The binder covers a surface of ribosome-binding factor A from Actinomycetota where a helix lies beside β-strands, presenting a mix of charged, polar and hydrophobic side chains.

Target sequence: MMARHSQRHNKPARRFDRSDRLNELLTRILAEEIELIDDERLTLATITGVSTDRDLTKAKVYVTGMSDDDSLLEAFVGNRQRFQHAIGNQSRLRRVPQLNFIIDETGRSAERIEKILRDLEIPSNE

The binder is a 114-residue nanobody (VHH), which starts as: QVQLVESGGGLVQVGGSLRLSCVVSGSISDNNTMGWYRQAPGKRREMVADIWTDGDADYAGSVKGRFTISRDNAKKTSYLQMNNVKPEDTGVYYCRLDDNYPYWGQGTQVTVSS

Predicted complex (target, then binder):
Amino acid sequence: MMARHSQRHNKPARRFDRSDRLNELLTRILAEEIELIDDERLTLATITGVSTDRDLTKAKVYVTGMSDDDSLLEAFVGNRQRFQHAIGNQSRLRRVPQLNFIIDETGRSAERIEKILRDLEIPSNE
Amino acid sequence: QVQLVESGGGLVQVGGSLRLSCVVSGSISDNNTMGWYRQAPGKRREMVADIWTDGDADYAGSVKGRFTISRDNAKKTSYLQMNNVKPEDTGVYYCRLDDNYPYWGQGTQVTVSS
């Protein structure tokens, strides 16, 4: 890894700045493509992050949505070529990275929020 | 049909080691990702490690340095070597194959006891 330069101690972060911008671009491209796909399993699906490898040949795509995890992954994988085509048309990458879709558990804060709301509504009746 | 068969789960003491295997039957493409996910009681399934056909591997932060994923493409098998296990590693471990369809194994239980 070139450089894990993102420590808190005053290290230059030029490589991270470029990767952050690419990851944001890919996130936007994929999110926009979701809106064009007529697939009920992608209802309210969201790209919560993209992480590309150093050589830009592989990308982890973190996802959430309304569907159960298995259906959500099936929908993303089933549309993988469409997503890669969108990246190829809208980016200046020399080649389109291979995509691996991963359920983003940090984006599942709805369960925490629901717990908090339940606690506020019945905070100590026991 | 593509099927995934996990093996190697069981009871292991804190600090010990365990090796999980997953054999894929059926036809798979030249470009895929094999991986391991786990699910603890009351939690959602989380990624542990994955490995691309070319051998590149990625790990969840919680297992980095302790677990090693590998694969044998000729045998269509992935391996998860779990070292220095901790109680939080307890759960059902699922093999995953991300090919033209996201295939999952039935899961194998790993229980870390003190």

Residues are numbered sequentially along each chain, not by an antibody scheme. All structures and effects on binding are computed predictions, not measurements. Each variant is made from the running best and compared with it.

T53G removes a side chain from CDR2. The threonine's contacts are unknown, because the starting design cannot be placed reliably on the target. In the T53G variant, predicted recognition of the target is better, and it becomes the running best. The binder now has a defined position, although G53 makes no consistent contact. Glycine may help indirectly, by letting the loop adopt a more suitable turn.

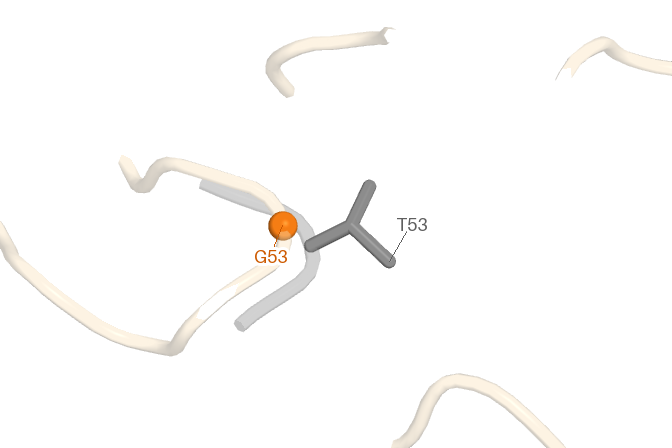
The T53G swap, with no target residue near enough to draw; close-ups show old side chains in gray, new ones in orange and target residues in blue. The close-ups each come from a single predicted structure, whose polar contacts are dashed; the text follows the consensus of the predictions, so the two can differ.

D54G replaces the neighboring CDR2 aspartate, which forms a salt bridge with target K58. In the prediction, this swap seems to hurt binding severely, and D54 stays. The variant has no reliable placement, plausibly because it loses the charge pair and consecutive glycines loosen the loop.

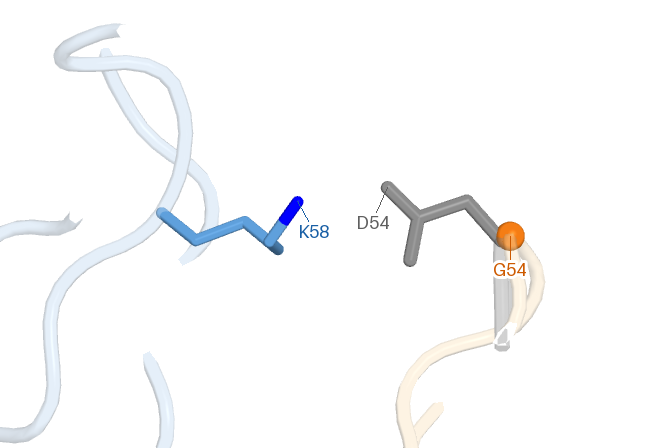
D54G beside target K58, with the variant laid onto the earlier design's pose.

N100L changes a CDR3 asparagine that grazes target V77, G78 and R80. Given N100L, binding is expected to be greatly diminished, and the swap is dropped. No dependable binding geometry emerges. The asparagine's light contacts do not explain so large an effect.

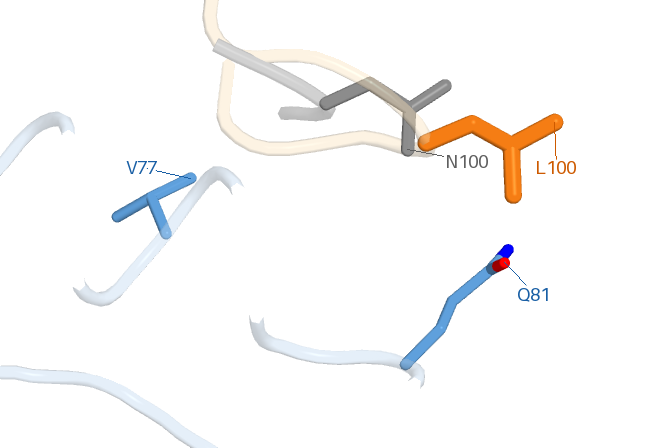
The binder's N100L swap near target V77 and Q81.

D99T+P102L alters CDR3, where D99 has a backbone hydrogen bond to target R80 and P102 rests against L73, E74 and V77 of the target helix. This form of the binder is predicted to grip the target far more tightly, and both swaps are carried forward. T99 and L102 keep the same partners. Binder N31 gains a backbone hydrogen bond to target Q98, while binder T33 eases away from target N100, and binder R96 and Y101 lose hydrogen bonds to target F101 and E74, respectively. Leucine may cover the hydrophobic patch better than proline, but neither swap can be credited alone.

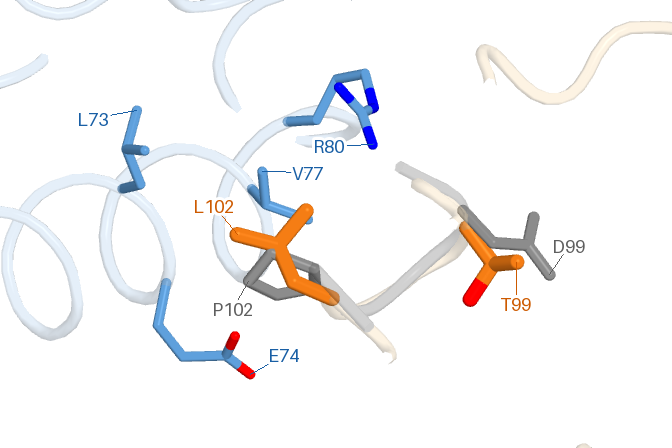
D99T+P102L with target L73, E74, V77 and R80.

N31D+T33E puts acidic residues into CDR1, where N31 has its backbone hydrogen bond to target Q98 and T33 brushes target Q98 and N100. As far as modelled binding goes, the pair is highly detrimental and is discarded. The binder no longer settles into a clear position. Charge beside these neutral amides may be poorly compensated, though either swap could be responsible.

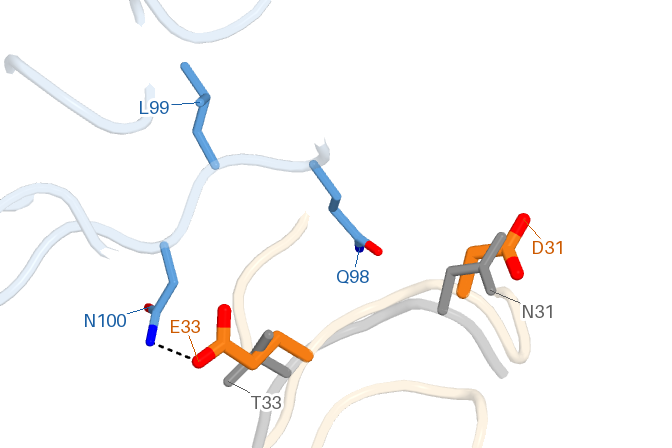
N31D+T33E with target Q98, L99 and N100.

W52F+N100D spans CDR2 and CDR3. Binder W52 lies across target K58, A59, Q98, L99 and N100, while binder N100 skims target V77, G78 and Q81. With these swaps, the binder is expected to bind much less tightly, so neither is kept. Its placement becomes uncertain. A smaller ring may cover the strands less well, but the added charge could also contribute.

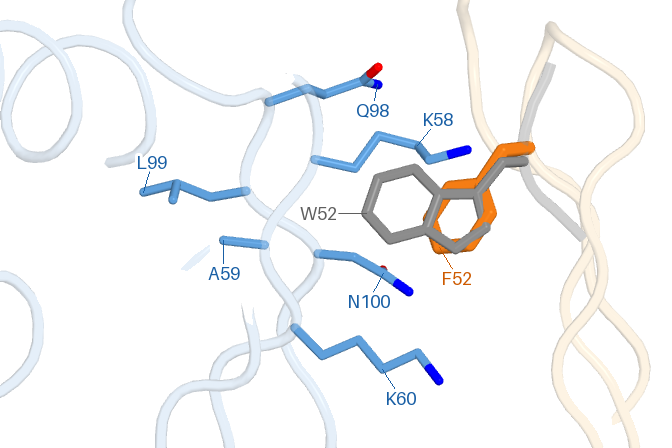
The W52F swap with target K58, A59, K60, Q98, L99 and N100.

L102F puts an aromatic ring in place of the CDR3 leucine that sits against target L73, E74 and V77. In this variant, predicted recognition is far poorer, and L102 stays. F102 still meets L73 and V77 but loses E74, and binder R96 gains a hydrogen bond to target N100. The rigid ring probably fits the helix less well than a branched aliphatic chain.

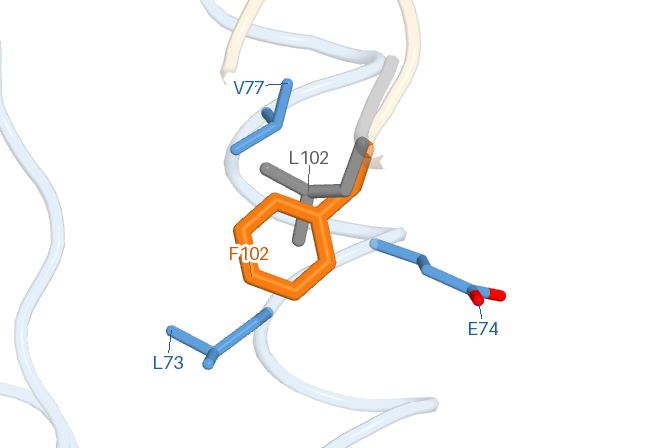
L102F against target L73, E74 and V77.

D56Y replaces a CDR2 aspartate that leans on target K58 and forms a salt bridge with it, while lying near the like-charged target D53. The swap seems to hurt computed binding badly and is set aside. Y56 only grazes K58, and binder W52 loses its packing with target A59 and L99. The salt bridge apparently outweighs any repulsion and may help seat the tryptophan.

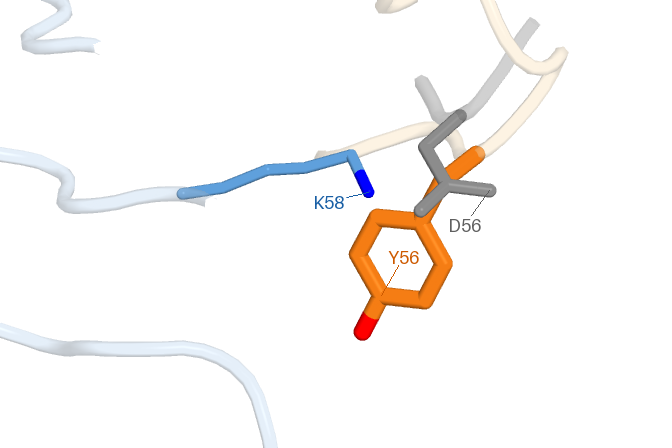
D56Y beside target K58.

W52E+Y101E exchanges aromatic residues for glutamates: W52, which covers the target strands around K58 and Q98, and Y101 in CDR3, which lightly meets target E74 and V77. Given this pair, the model expects sharply diminished binding, and the running best stands. No trustworthy complex is obtained. Lost aromatic surface and new charge near target E74 are both plausible causes.

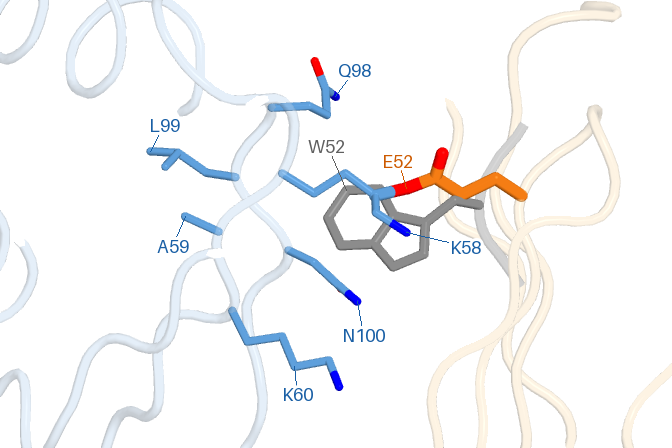
The W52E swap with target K58, A59, K60, Q98, L99 and N100.

N100Y enlarges the CDR3 asparagine that skims target V77, G78 and Q81. The N100Y form is predicted to grip the target much less tightly and is not retained. Tyrosine makes only glancing contact with V77 and G78. Together with N100L, this suggests that the position suits a small polar residue, perhaps for reasons of loop shape.

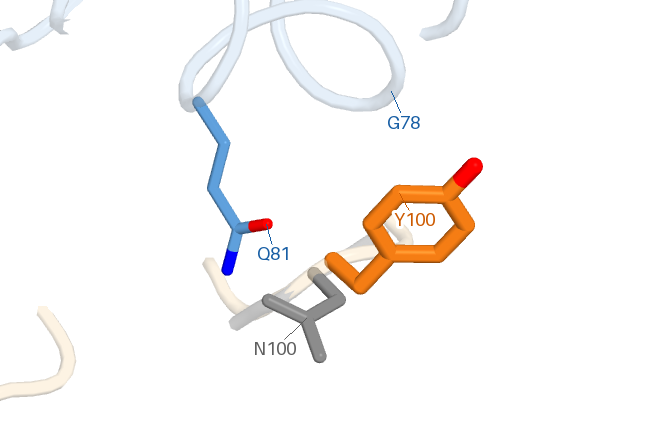
The binder's N100Y swap near target G78 and Q81.

R96K keeps the positive charge of a CDR3 residue in slight contact with target L73, N100 and F101. For predicted binding, R96K is beneficial, and it joins the running best. K96 only brushes target N100, and target R80 now hydrogen-bonds with binder N100 in place of its backbone bond with T99. The slimmer lysine may let CDR3 settle more favorably.

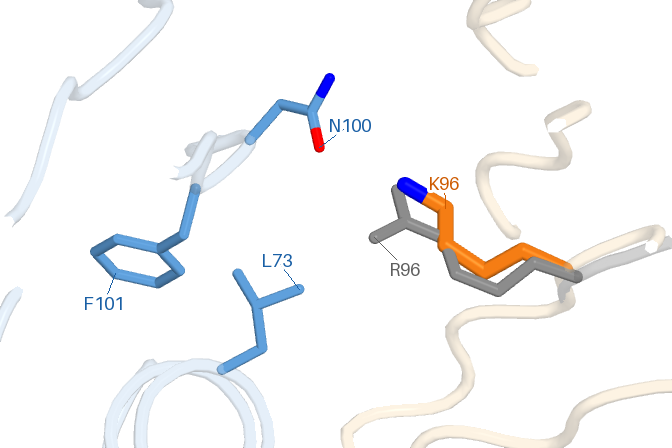
R96K with target L73, N100 and F101.

N31A+T33L makes CDR1 less polar, replacing N31, with its backbone hydrogen bond to target Q98, and T33, which lies loosely by target Q98 and N100. With this pair, the binder is expected to bind about as tightly, and the running best is unchanged. A31 has no lasting contact, L33 nestles against target N100, and binder W52 loses its packing with target A59. The gains and losses may cancel.

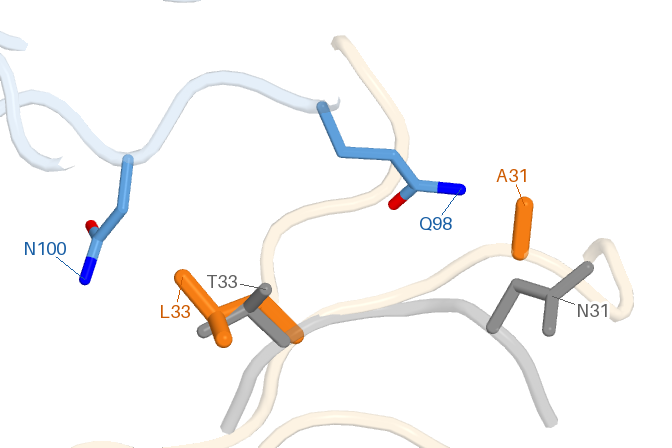
N31A+T33L with target Q98 and N100.

W52F+L102R changes both the tryptophan lying across the target strands and the leucine against target L73, E74 and V77. In this variant, modelled recognition is far poorer, and both swaps are dropped. The binder cannot be positioned with confidence. Arginine probably suits the hydrophobic patch poorly, but its effect cannot be separated from that of the smaller ring.

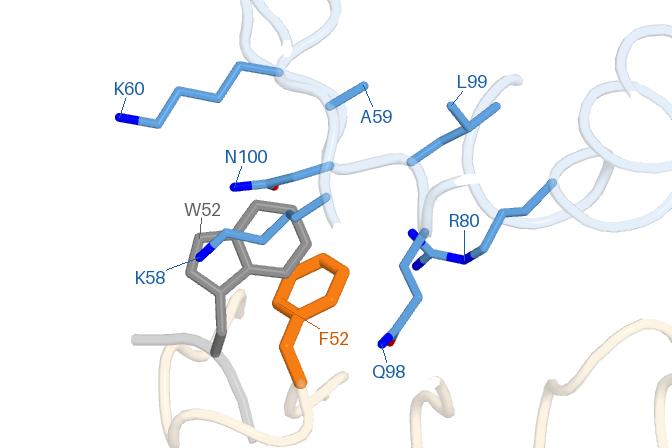
The W52F swap with target K58, A59, K60, R80, Q98, L99 and N100.

T33H replaces the CDR1 threonine that brushes target Q98 and N100. In the prediction, it seems to hurt binding, so T33 stays. H33 presses against target N100, and binder N31 loses its backbone hydrogen bond to target Q98. Similar changes carry no net cost in N31A+T33L, so the contacts alone do not explain this result.

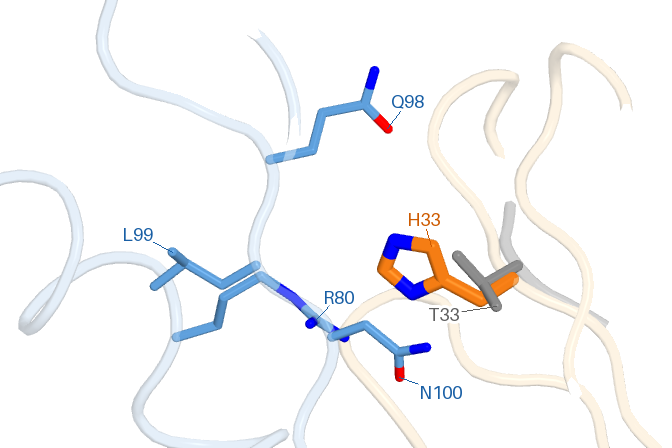
T33H with target R80, Q98, L99 and N100.

D58R reverses the charge of a CDR2 aspartate that rests against target K60 in a salt bridge. Given D58R, binding is expected to be greatly diminished, and the aspartate is kept. R58 lies against target I102 instead. Binder W52 loses its packing with target A59 and L99, and binder N31 its bond to Q98, although T99 regains its backbone bond to target R80. Repulsion from K60 likely unsettles the neighboring contacts.

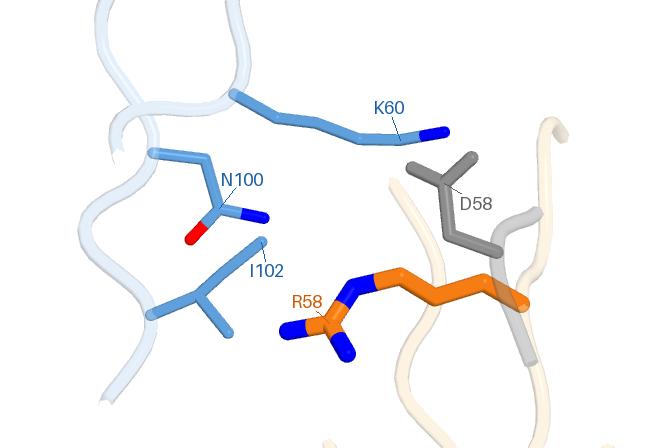
D58R with target K60, N100 and I102.

W52F+D58F puts phenylalanine in place of both the strand-covering tryptophan and the aspartate paired with target K60. This form is predicted to grip the target far less tightly and is not carried forward. The binder shifts: F52 reaches only target K58 and Q98, F58 touches K60 without a salt bridge, and binder N31 loses its bond to Q98. Reduced coverage and the missing charge pair may both matter.

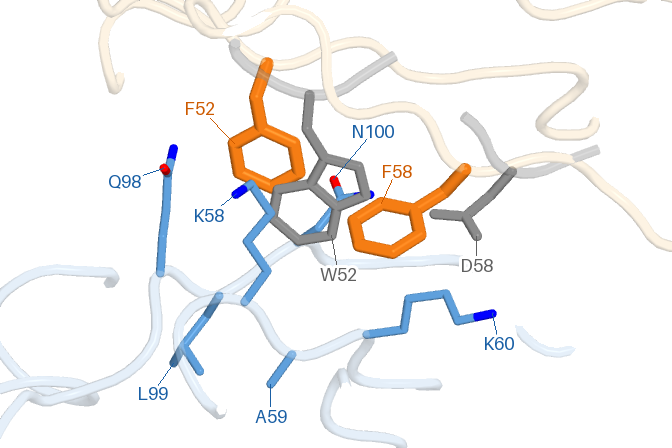
W52F+D58F with target K58, A59, K60, Q98, L99 and N100.

D98N neutralizes a CDR3 aspartate that sits against target V77 and forms a salt bridge with target R80. As far as computed binding goes, D98N is strongly detrimental, and D98 stays. N98 keeps the V77 contact and hydrogen-bonds to target R80 and N100. Binder T99 regains its backbone bond to R80, while binder N31 loses its bond to Q98. Because the side chains are similar in size, the charge is probably what counts.

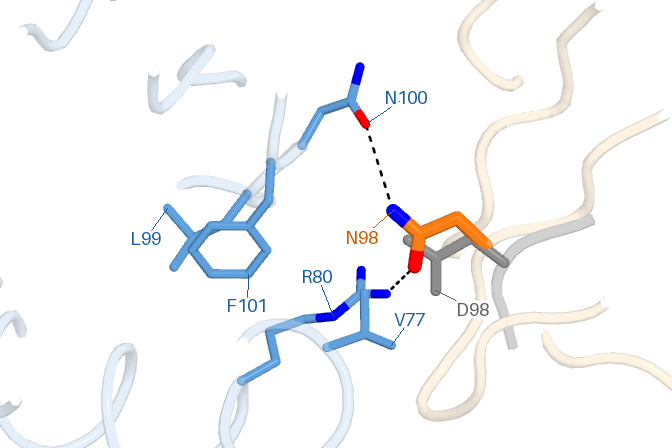
D98N with target V77, R80, L99, N100 and F101.

The best design overall is T53G+R96K+D99T+P102L, which has a confidently modelled interface and is predicted to bind far better than the start.

Final sequence: QVQLVESGGGLVQVGGSLRLSCVVSGSISDNNTMGWYRQAPGKRREMVADIWGDGDADYAGSVKGRFTISRDNAKKTSYLQMNNVKPEDTGVYYCKLDTNYLYWGQGTQVTVSS

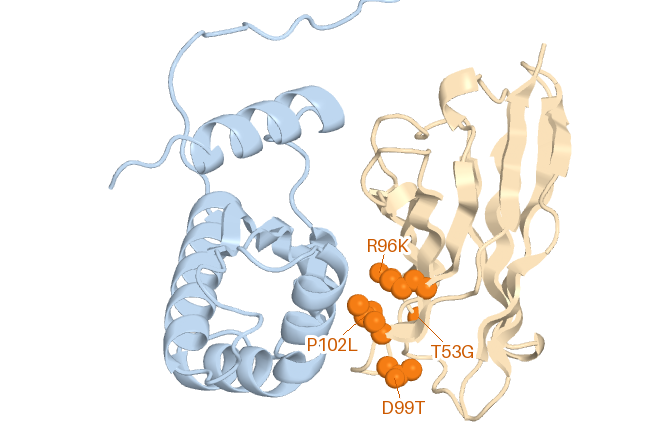
The final complex, with the target in pale blue, the binder in pale orange and side chains that differ from the start as orange spheres.

The predictions favor a binder that meets this target's basic residues with acidic ones: D54 and D56 for target K58, D58 for target K60, and D98 for target R80. They also favor a broad aromatic side chain at binder position 52 across the strands, although W52 is only ever changed alongside another residue, and a branched aliphatic one at 102 against target L73 and V77. Framework R44 and R45 pair with target D69 and D70, and binder D50 hydrogen-bonds to target N100, but no variant tests these contacts.

Around this core, the preferred binder residues are glycine at 53, lysine at 96 and asparagine at 100, showing that positions with little direct contact can still matter. The predictions argue against neutralizing or reversing the salt-bridging aspartates, shrinking W52, placing bulky residues at 100 or phenylalanine at 102, and putting histidine at 33 or a pair of acidic residues at 31 and 33.